Designing a nanobody against a plasmid stabilization protein

How does a binder cover a greasy surface without stranding the polar groups within it? This site on a plasmid stabilization protein mixes hydrophobic side chains with charged ones and stretches of loop backbone. Burying the first is favorable, but the others need partners to replace the water they lose.

All structures here are computed, and each outcome comes from comparing modelled interfaces, with nothing measured.

Target: MTIQWSLAAQRDLVRLADFLKPVNPRAAAQVVHNIIAAVEKLADFPELAPRIEGQDDRDIRSLMIGDYNLHYEIKGDSLLIVRIWHGREDR

Starting nanobody: EVQLVESGGGLVQPGRSLTLSCAASGFTFSIYNAGWYRQAPGKQRELVAAIYGGSTNYADSVKGRFTISRDNAKNSIYLQMNSLRPEDTALYYCAAWVDGVHIDLYWGQGTQVTVSS

Structure prediction before any mutation:
């Protein structure tokens, strides 16, 4: 599958890393690495997480990566990374 | 040792039914996501059906015809395949996985389903 990143998801990744950098720069780098690695796994197995109900005809899913939620959409042969949140954040 | 063993494949006529079974050892299915994938010659492996704790998902091509189920007492999952079509011909794999930082999928060796006159 082709991986695409929404602008919002790109901003989310930067924001989450920037939150950690002052406290633990090594952990910030590890979180980015882990999210990217999980996205690469999803490209091979996009149905690892269940479909979120109530999204009309869109195939939106949420994968937990440690304490982070990754929302992504399956669109044909494309996997769109929609948003990323820490478990304590509102959407 | 973690092991998944599929059974129940075979040659059947179009319109008939077949039940696939997958028994797990070395881990407990009830705490894993689990499912059936299939691969036809020259095609990529595709999800057929998955069971994620309290929910199920199906490929559009099998909705209404195939049913996944789990029996925790037997540590097994099943795929009931009804109204089989020639395009359902494939090698069917059982898989199990959990969410996490490093997602590992455990695979069986596969069982062949052939739908032909």
């Amino acid at each position: 599958m082709t991986i695409q990143w929404s602008l919002a998801a790109q901003r989310d990744l930067v924001r989450l890393a920037d939150f950690l950098k002052p406290v633990n720069p090594r952990a910030a780098a590890q979180v980015v690495h882990n999210i990217i690695a999980a996205v690469e796994k999803l490209a091979d197995f996009p149905e690892l997480a269940p479909r979120i109900e109530g999204q009309d005809d869109r195939d939106i899913r949420s994968l937990m990566i440690g304490d982070y939620n990754l929302h992504y959409e399956i669109k044909g042969d494309s996997l769109l990374i929609v948003r990323i949140w820490h478990g304590r954040e509102d959407r | 040792e973690v092991q998944l063993v599929e059974s129940g494949g075979g040659l059947v006529q179009p319109g008939r039914s077949l039940t696939l079974s997958c028994a797990a050892s070395g881990f407990t299915f009830s705490i894993y996501n689990a499912g059936w994938y299939r691969q036809a010659p020259g095609k990529q492996r595709e999800l057929v059906a998955a069971i994620y704790g309290g929910s199920t998902n199906y490929a559009d091509s099998v909705k209404g015809r195939f049913t996944i189920s789990r029996d925790n007492a037997k540590n097994s999952i099943y795929l009931q395949m009804n109204s089989l079509r020639p395009e359902d011909t494939a090698l069917y794999y059982c898989a199990a996985w959990v969410d996490g930082v490093h997602i590992d999928l455990y695979w069986g060796q596969g069982t062949q389903v052939t739908v032909s006159s």

Numbering runs sequentially along each chain, without an antibody scheme. Every edit is to the nanobody, and each round starts from the best design so far, the parent.

Round 1 combines N57→V in CDR2 with W97→F in CDR3. N57 hydrogen-bonds to the backbone of target R51, while W97 rests against target L48 and bonds to its backbone. A colleague expects weaker binding: do you agree?

Result: Yes, it is predicted to be weaker, and the parent stays. No reliable pose emerges, but neither new side chain can hydrogen-bond, a plausible cost.

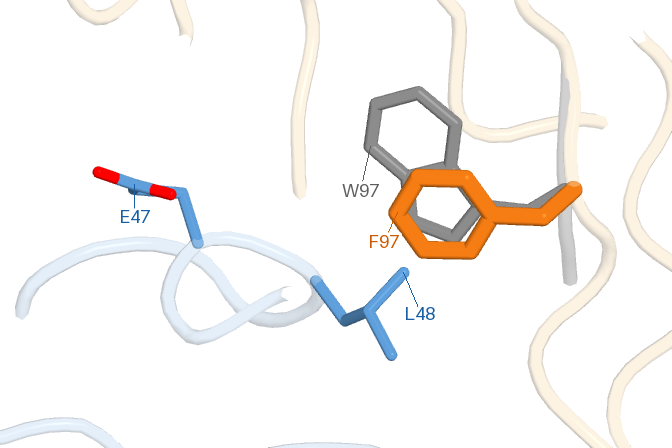
W97→F on the parent's pose, with the old side chain gray, the new one orange and target E47 and L48 blue. Throughout, dashed lines are the polar contacts of just the one model drawn; some don't hold up in repeat predictions, and the text doesn't count them.

Round 2 tries W97→Y and L105→W, both in CDR3. Both old residues touch target L48, and L105 also meets target F45. Could you order this variant expecting to keep binding?

Result: No, predicted binding drops. Its placement is uncertain; tyrosine may misplace the hydrogen-bond donor, or tryptophan may crowd its neighbors.

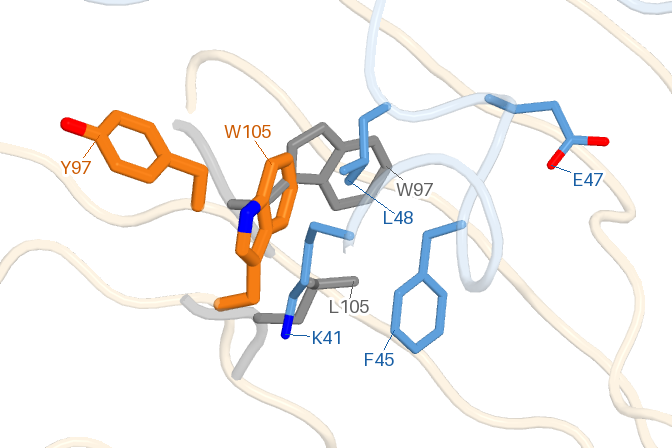
L105→W and W97→Y on the parent's pose, with target K41, F45, E47 and L48.

Round 3 pairs Y52→N with L105→F. Y52, in CDR2, bonds to the backbone of target E47 and lies against A49 and P50; L105 contacts target F45 and L48. Gain, loss or wash?

Result: A predicted loss. The contacts cannot be trusted, though asparagine seems too small to cover what the tyrosine ring does.

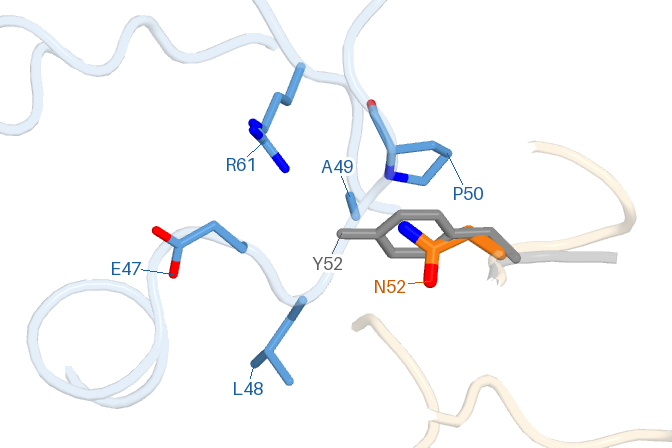
Y52→N on the parent's pose, with target E47 through P50 and R61.

Round 4 makes G100→L, at a CDR3 glycine that grazes target M64 and I65. Does modelled affinity rise or fall?

Result: It falls in the model, leaving no dependable pose. This lone edit suggests that the loop needs glycine's smallness or backbone freedom.

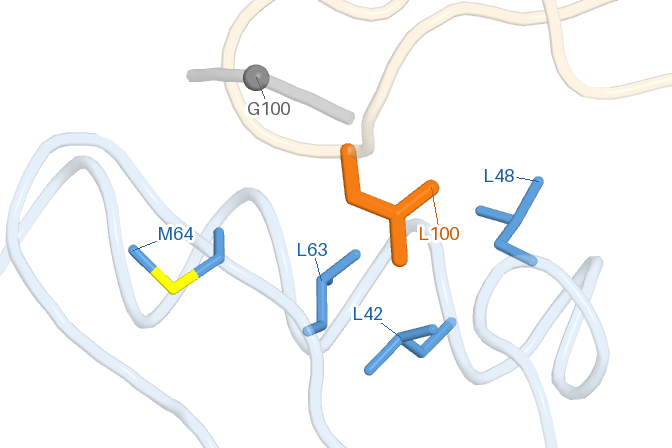
G100→L on the parent's pose, with target L42, L48, L63 and M64.

Round 5 joins W97→Y to L105→I, replacing the side chains against target L48 and F45. Should binding improve or worsen?

Result: It is predicted to worsen. Contacts are unresolved. Isoleucine preserves leucine's size, casting suspicion on the tyrosine, but its different branching could also matter.

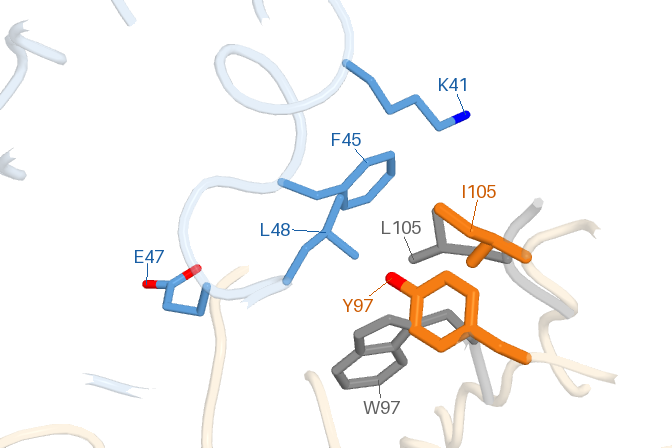
L105→I and W97→Y on the parent's pose, with target K41, F45, E47 and L48.

Round 6 makes N33→V and W97→M. N33, in CDR1, only brushes target L48, the residue W97 holds. What is this likely to do?

Result: Diminish binding, the model predicts. The pose is unsettled, but methionine cannot replace tryptophan's hydrogen-bond donor, which may contribute.

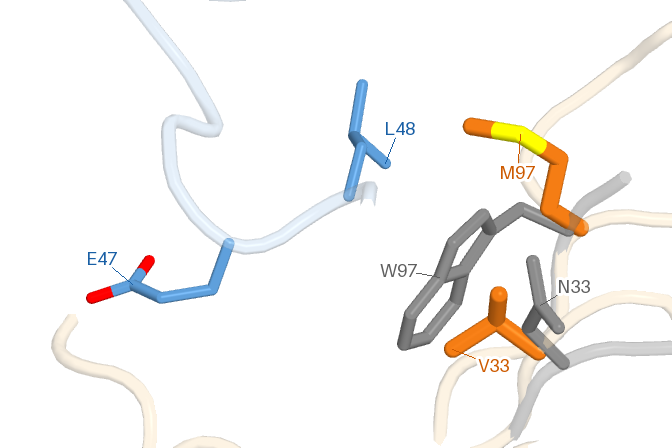
W97→M and N33→V on the parent's pose, with target E47 and L48.

Round 7 makes N57→D, changing the amide that bonds to the backbone of target R51. Your colleague expects poorer binding. Is that so?

Result: No, predicted binding is stronger, and this becomes the parent. D57 trades the backbone bond for a salt bridge with target R61. The shape hardly changes, so charge pairing probably explains the gain.

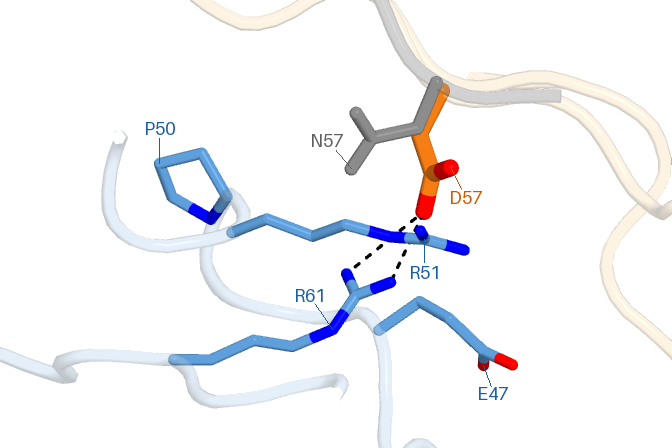
N57→D with target E47, P50, R51 and R61.

Round 8 combines A34→M in CDR1 with D99→N in CDR3. A34 has no steady target contact, and D99 skims target L48, L63 and M64. Can you order it without fearing a loss?

Result: Yes, binding is predicted to improve, and both edits carry forward. N99 bonds to the backbone of target L48 and leans on L63, plausibly because an amide can donate a hydrogen bond where aspartate cannot. Binder I103 gains target A38 and K41 but leaves L63, while V101 loses its packing on target N34, and L105 on target L48. M34 makes no steady contact, though it could help indirectly.

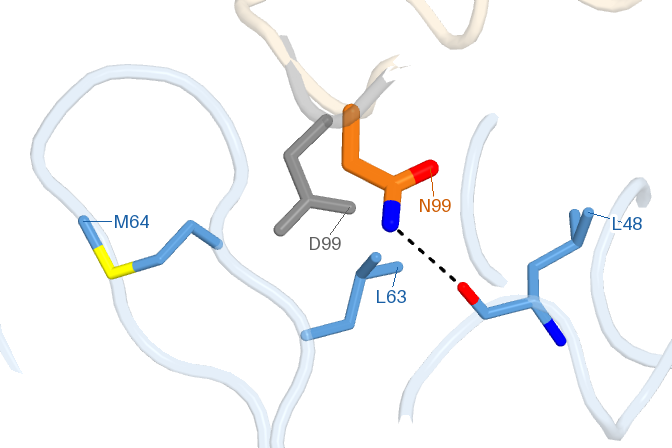
D99→N with target L48, L63 and M64.

Round 9 tries Y52→M and H102→L. Y52 now bonds to target R61 as well as holding E47, A49 and P50; H102, in CDR3, grazes target N34. A quick check: gain, loss or wash?

Result: A large predicted loss, with no credible pose. Removing tyrosine's ring and hydroxyl is the likelier cause, although the edits are not separated.

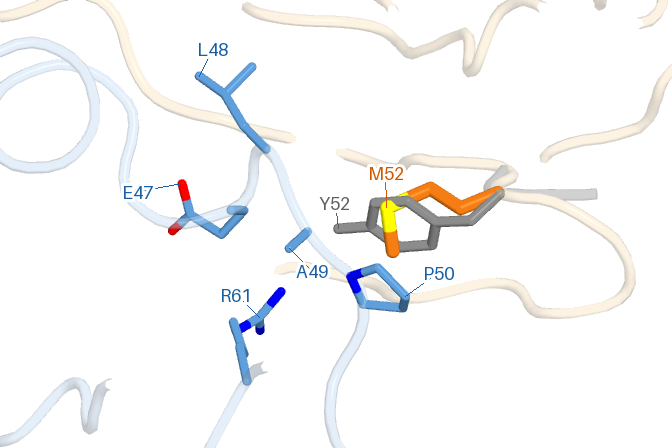
Y52→M on the parent's pose, with target E47 through P50 and R61.

Round 10 makes D57→N, at the salt bridge to target R61. Does the variant gain or lose computed affinity?

Result: It loses computed affinity, so D57 stays. N57 still hydrogen-bonds to target R61, suggesting that a neutral partner is worth less here than a charged one.

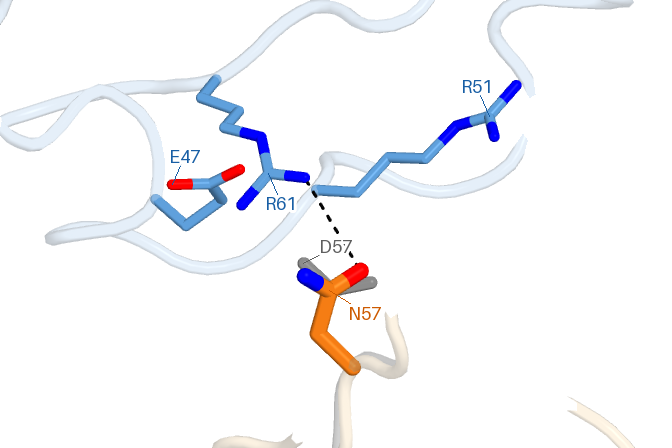
D57→N with target E47, R51 and R61.

Round 11 pairs W97→L with H102→W. W97 grips target L48, while H102 scarcely reaches target N34. Would you expect better or worse binding?

Result: Far worse, by prediction. No pose is convincing, but leucine offers hydrophobic bulk without a donor, so it presumably forfeits the backbone bond.

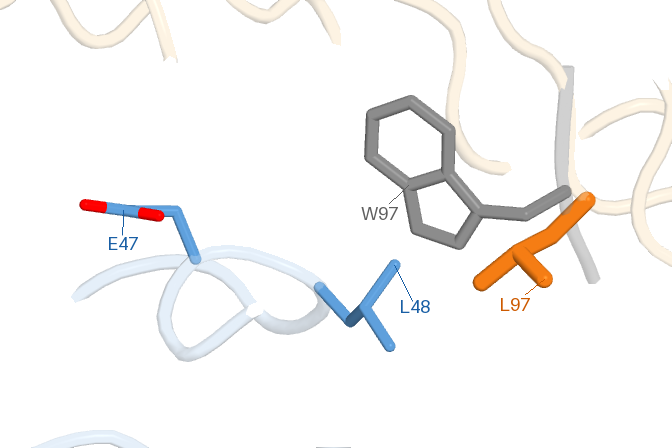
W97→L on the parent's pose, with target E47 and L48.

Round 12 makes W97→E and N99→V. Both old residues bond to the backbone of target L48, and N99 also touches target L63. What is the likely effect?

Result: Predicted binding falls sharply. The geometry is uncertain, but both side-chain donors are gone, and a charge beside the target's leucine may add a penalty.

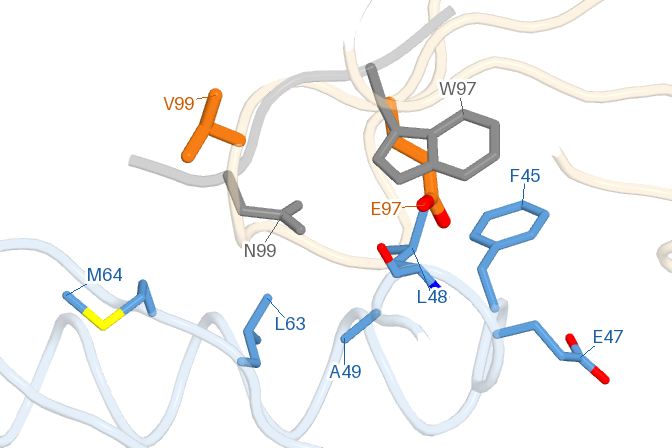
N99→V and W97→E on the parent's pose, with target F45, E47, L48, A49, L63 and M64.

Round 13 makes N99→P alone, at the contact with target L48 and L63. Your colleague anticipates weaker binding. What is your opinion?

Result: The prediction sides with your colleague. P99 only brushes target L63 and M64. Proline has no donor for the backbone bond and may also constrain the loop.

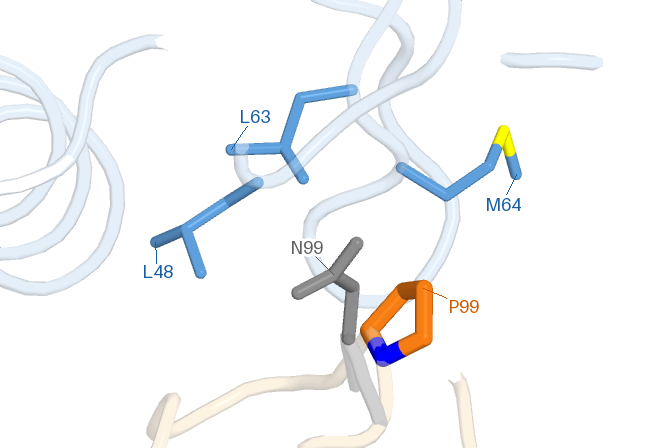
N99→P with target L48, L63 and M64.

Round 14 combines Y52→I with G100→Y. Y52 engages target E47, A49, P50 and R61, while G100 lightly touches target M64, I65 and G66. Is this safe to order?

Result: No, modelled binding drops steeply. Without a trustworthy pose the cause is open, but both positions have figured in earlier losses.

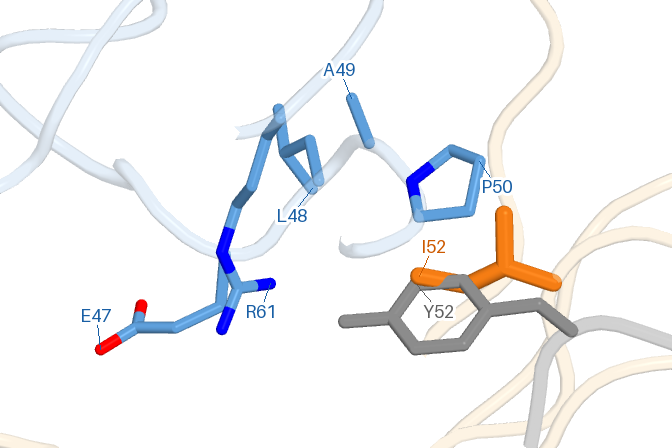
Y52→I with target E47 through P50 and R61.

Round 15 tries Y52→F and N99→W. Y52 hydrogen-bonds to target E47 and R61, and N99 to target L48. Gain, loss or wash?

Result: A predicted loss. F52 lies against target L48, A49 and P50 but makes neither hydrogen bond. W99 keeps the backbone bond and contacts target L42, L48 and L63. Binder Y37 and L105 gain target L48, while I103 loses it and target A38. The missing hydroxyl may outweigh the added packing, though tryptophan could share the blame.

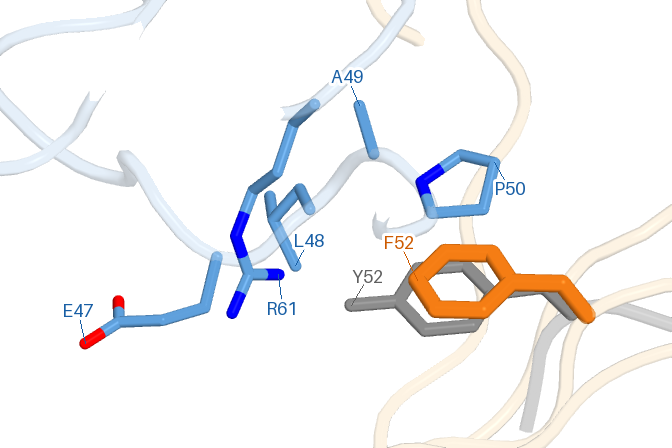
Y52→F with target E47 through P50 and R61.

Round 16 makes N33→M and V101→Q. N33 grazes target L48; V101, in CDR3, skims target N34, I65 and G66. Should affinity rise or fall?

Result: Predicted affinity falls a long way, and no firm pose emerges. Such light contacts do not explain so large an effect.

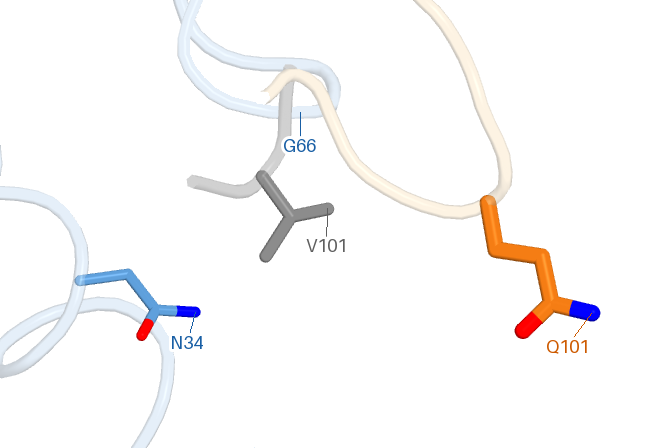
V101→Q on the parent's pose, with target N34 and G66.

Round 17 pairs D57→N with N99→Y. D57 forms the salt bridge to target R61, while N99 holds target L48 and L63. Does modelled binding improve or worsen?

Result: It is predicted to improve, and both edits are kept. Y99 bonds to the backbone of target L48 and nestles against L48, A49 and L63. Binder I103 exchanges target L48 for L42 and I65. N57 only grazes target E47 and R61, and Y52 loses its bond to R61. Because D57→N alone loses ground on this parent, the gain probably comes from tyrosine, which supplies both a donor and a broad ring.

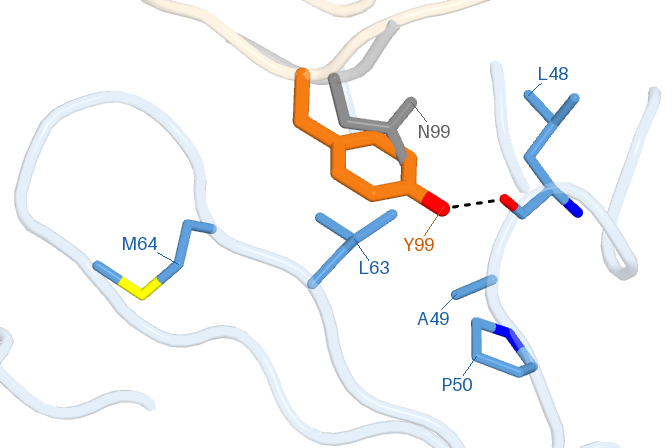
N99→Y with target L48, A49, P50, L63 and M64.

This variant is the best of the series, differing from the start by A34→M and D99→Y. Its predicted binding is far better than the start's, although the modelled interface is only moderately certain.

Final nanobody: EVQLVESGGGLVQPGRSLTLSCAASGFTFSIYNMGWYRQAPGKQRELVAAIYGGSTNYADSVKGRFTISRDNAKNSIYLQMNSLRPEDTALYYCAAWVYGVHIDLYWGQGTQVTVSS

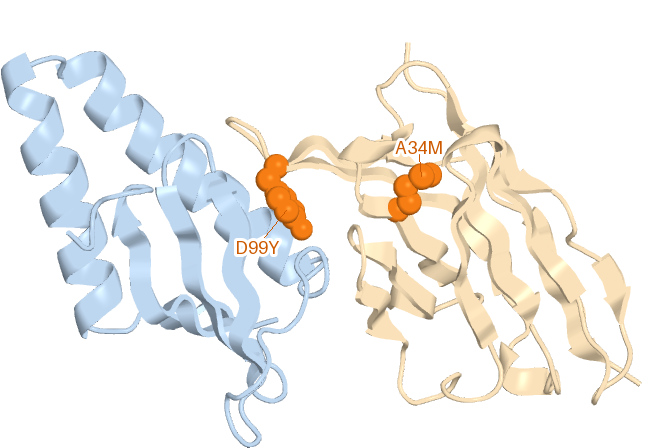
The final complex, with the target pale blue, the binder pale orange and side chains that differ from the start as orange spheres.

What, then, does this target want? The predictions favor aromatic side chains that also donate hydrogen bonds to its loop from E47 to P50. Binder Y52 bonds to the backbone of target E47, while W97 and Y99 bond to that of target L48, and all three cover nearby hydrophobic surface. Around them, binder I103 meets target A38, K41, L42 and I65; binder Y37, L105 and W107 gather on target F45; and binder L47 touches target E47. Glycine suits binder position 100, whose backbone bonds to that of target G66. Aspartate at binder position 57 helps in the single-edit comparisons, but is untested alongside Y99.

The predictions disfavor proline at binder position 99 and bulk at 100. Every variant replacing Y52 or W97 also fares worse, though always with a second edit, so the cautious choice is to keep both ring and donor. Light contact is no guarantee that a position is free to change, as the paired edits at binder N33 and V101 show.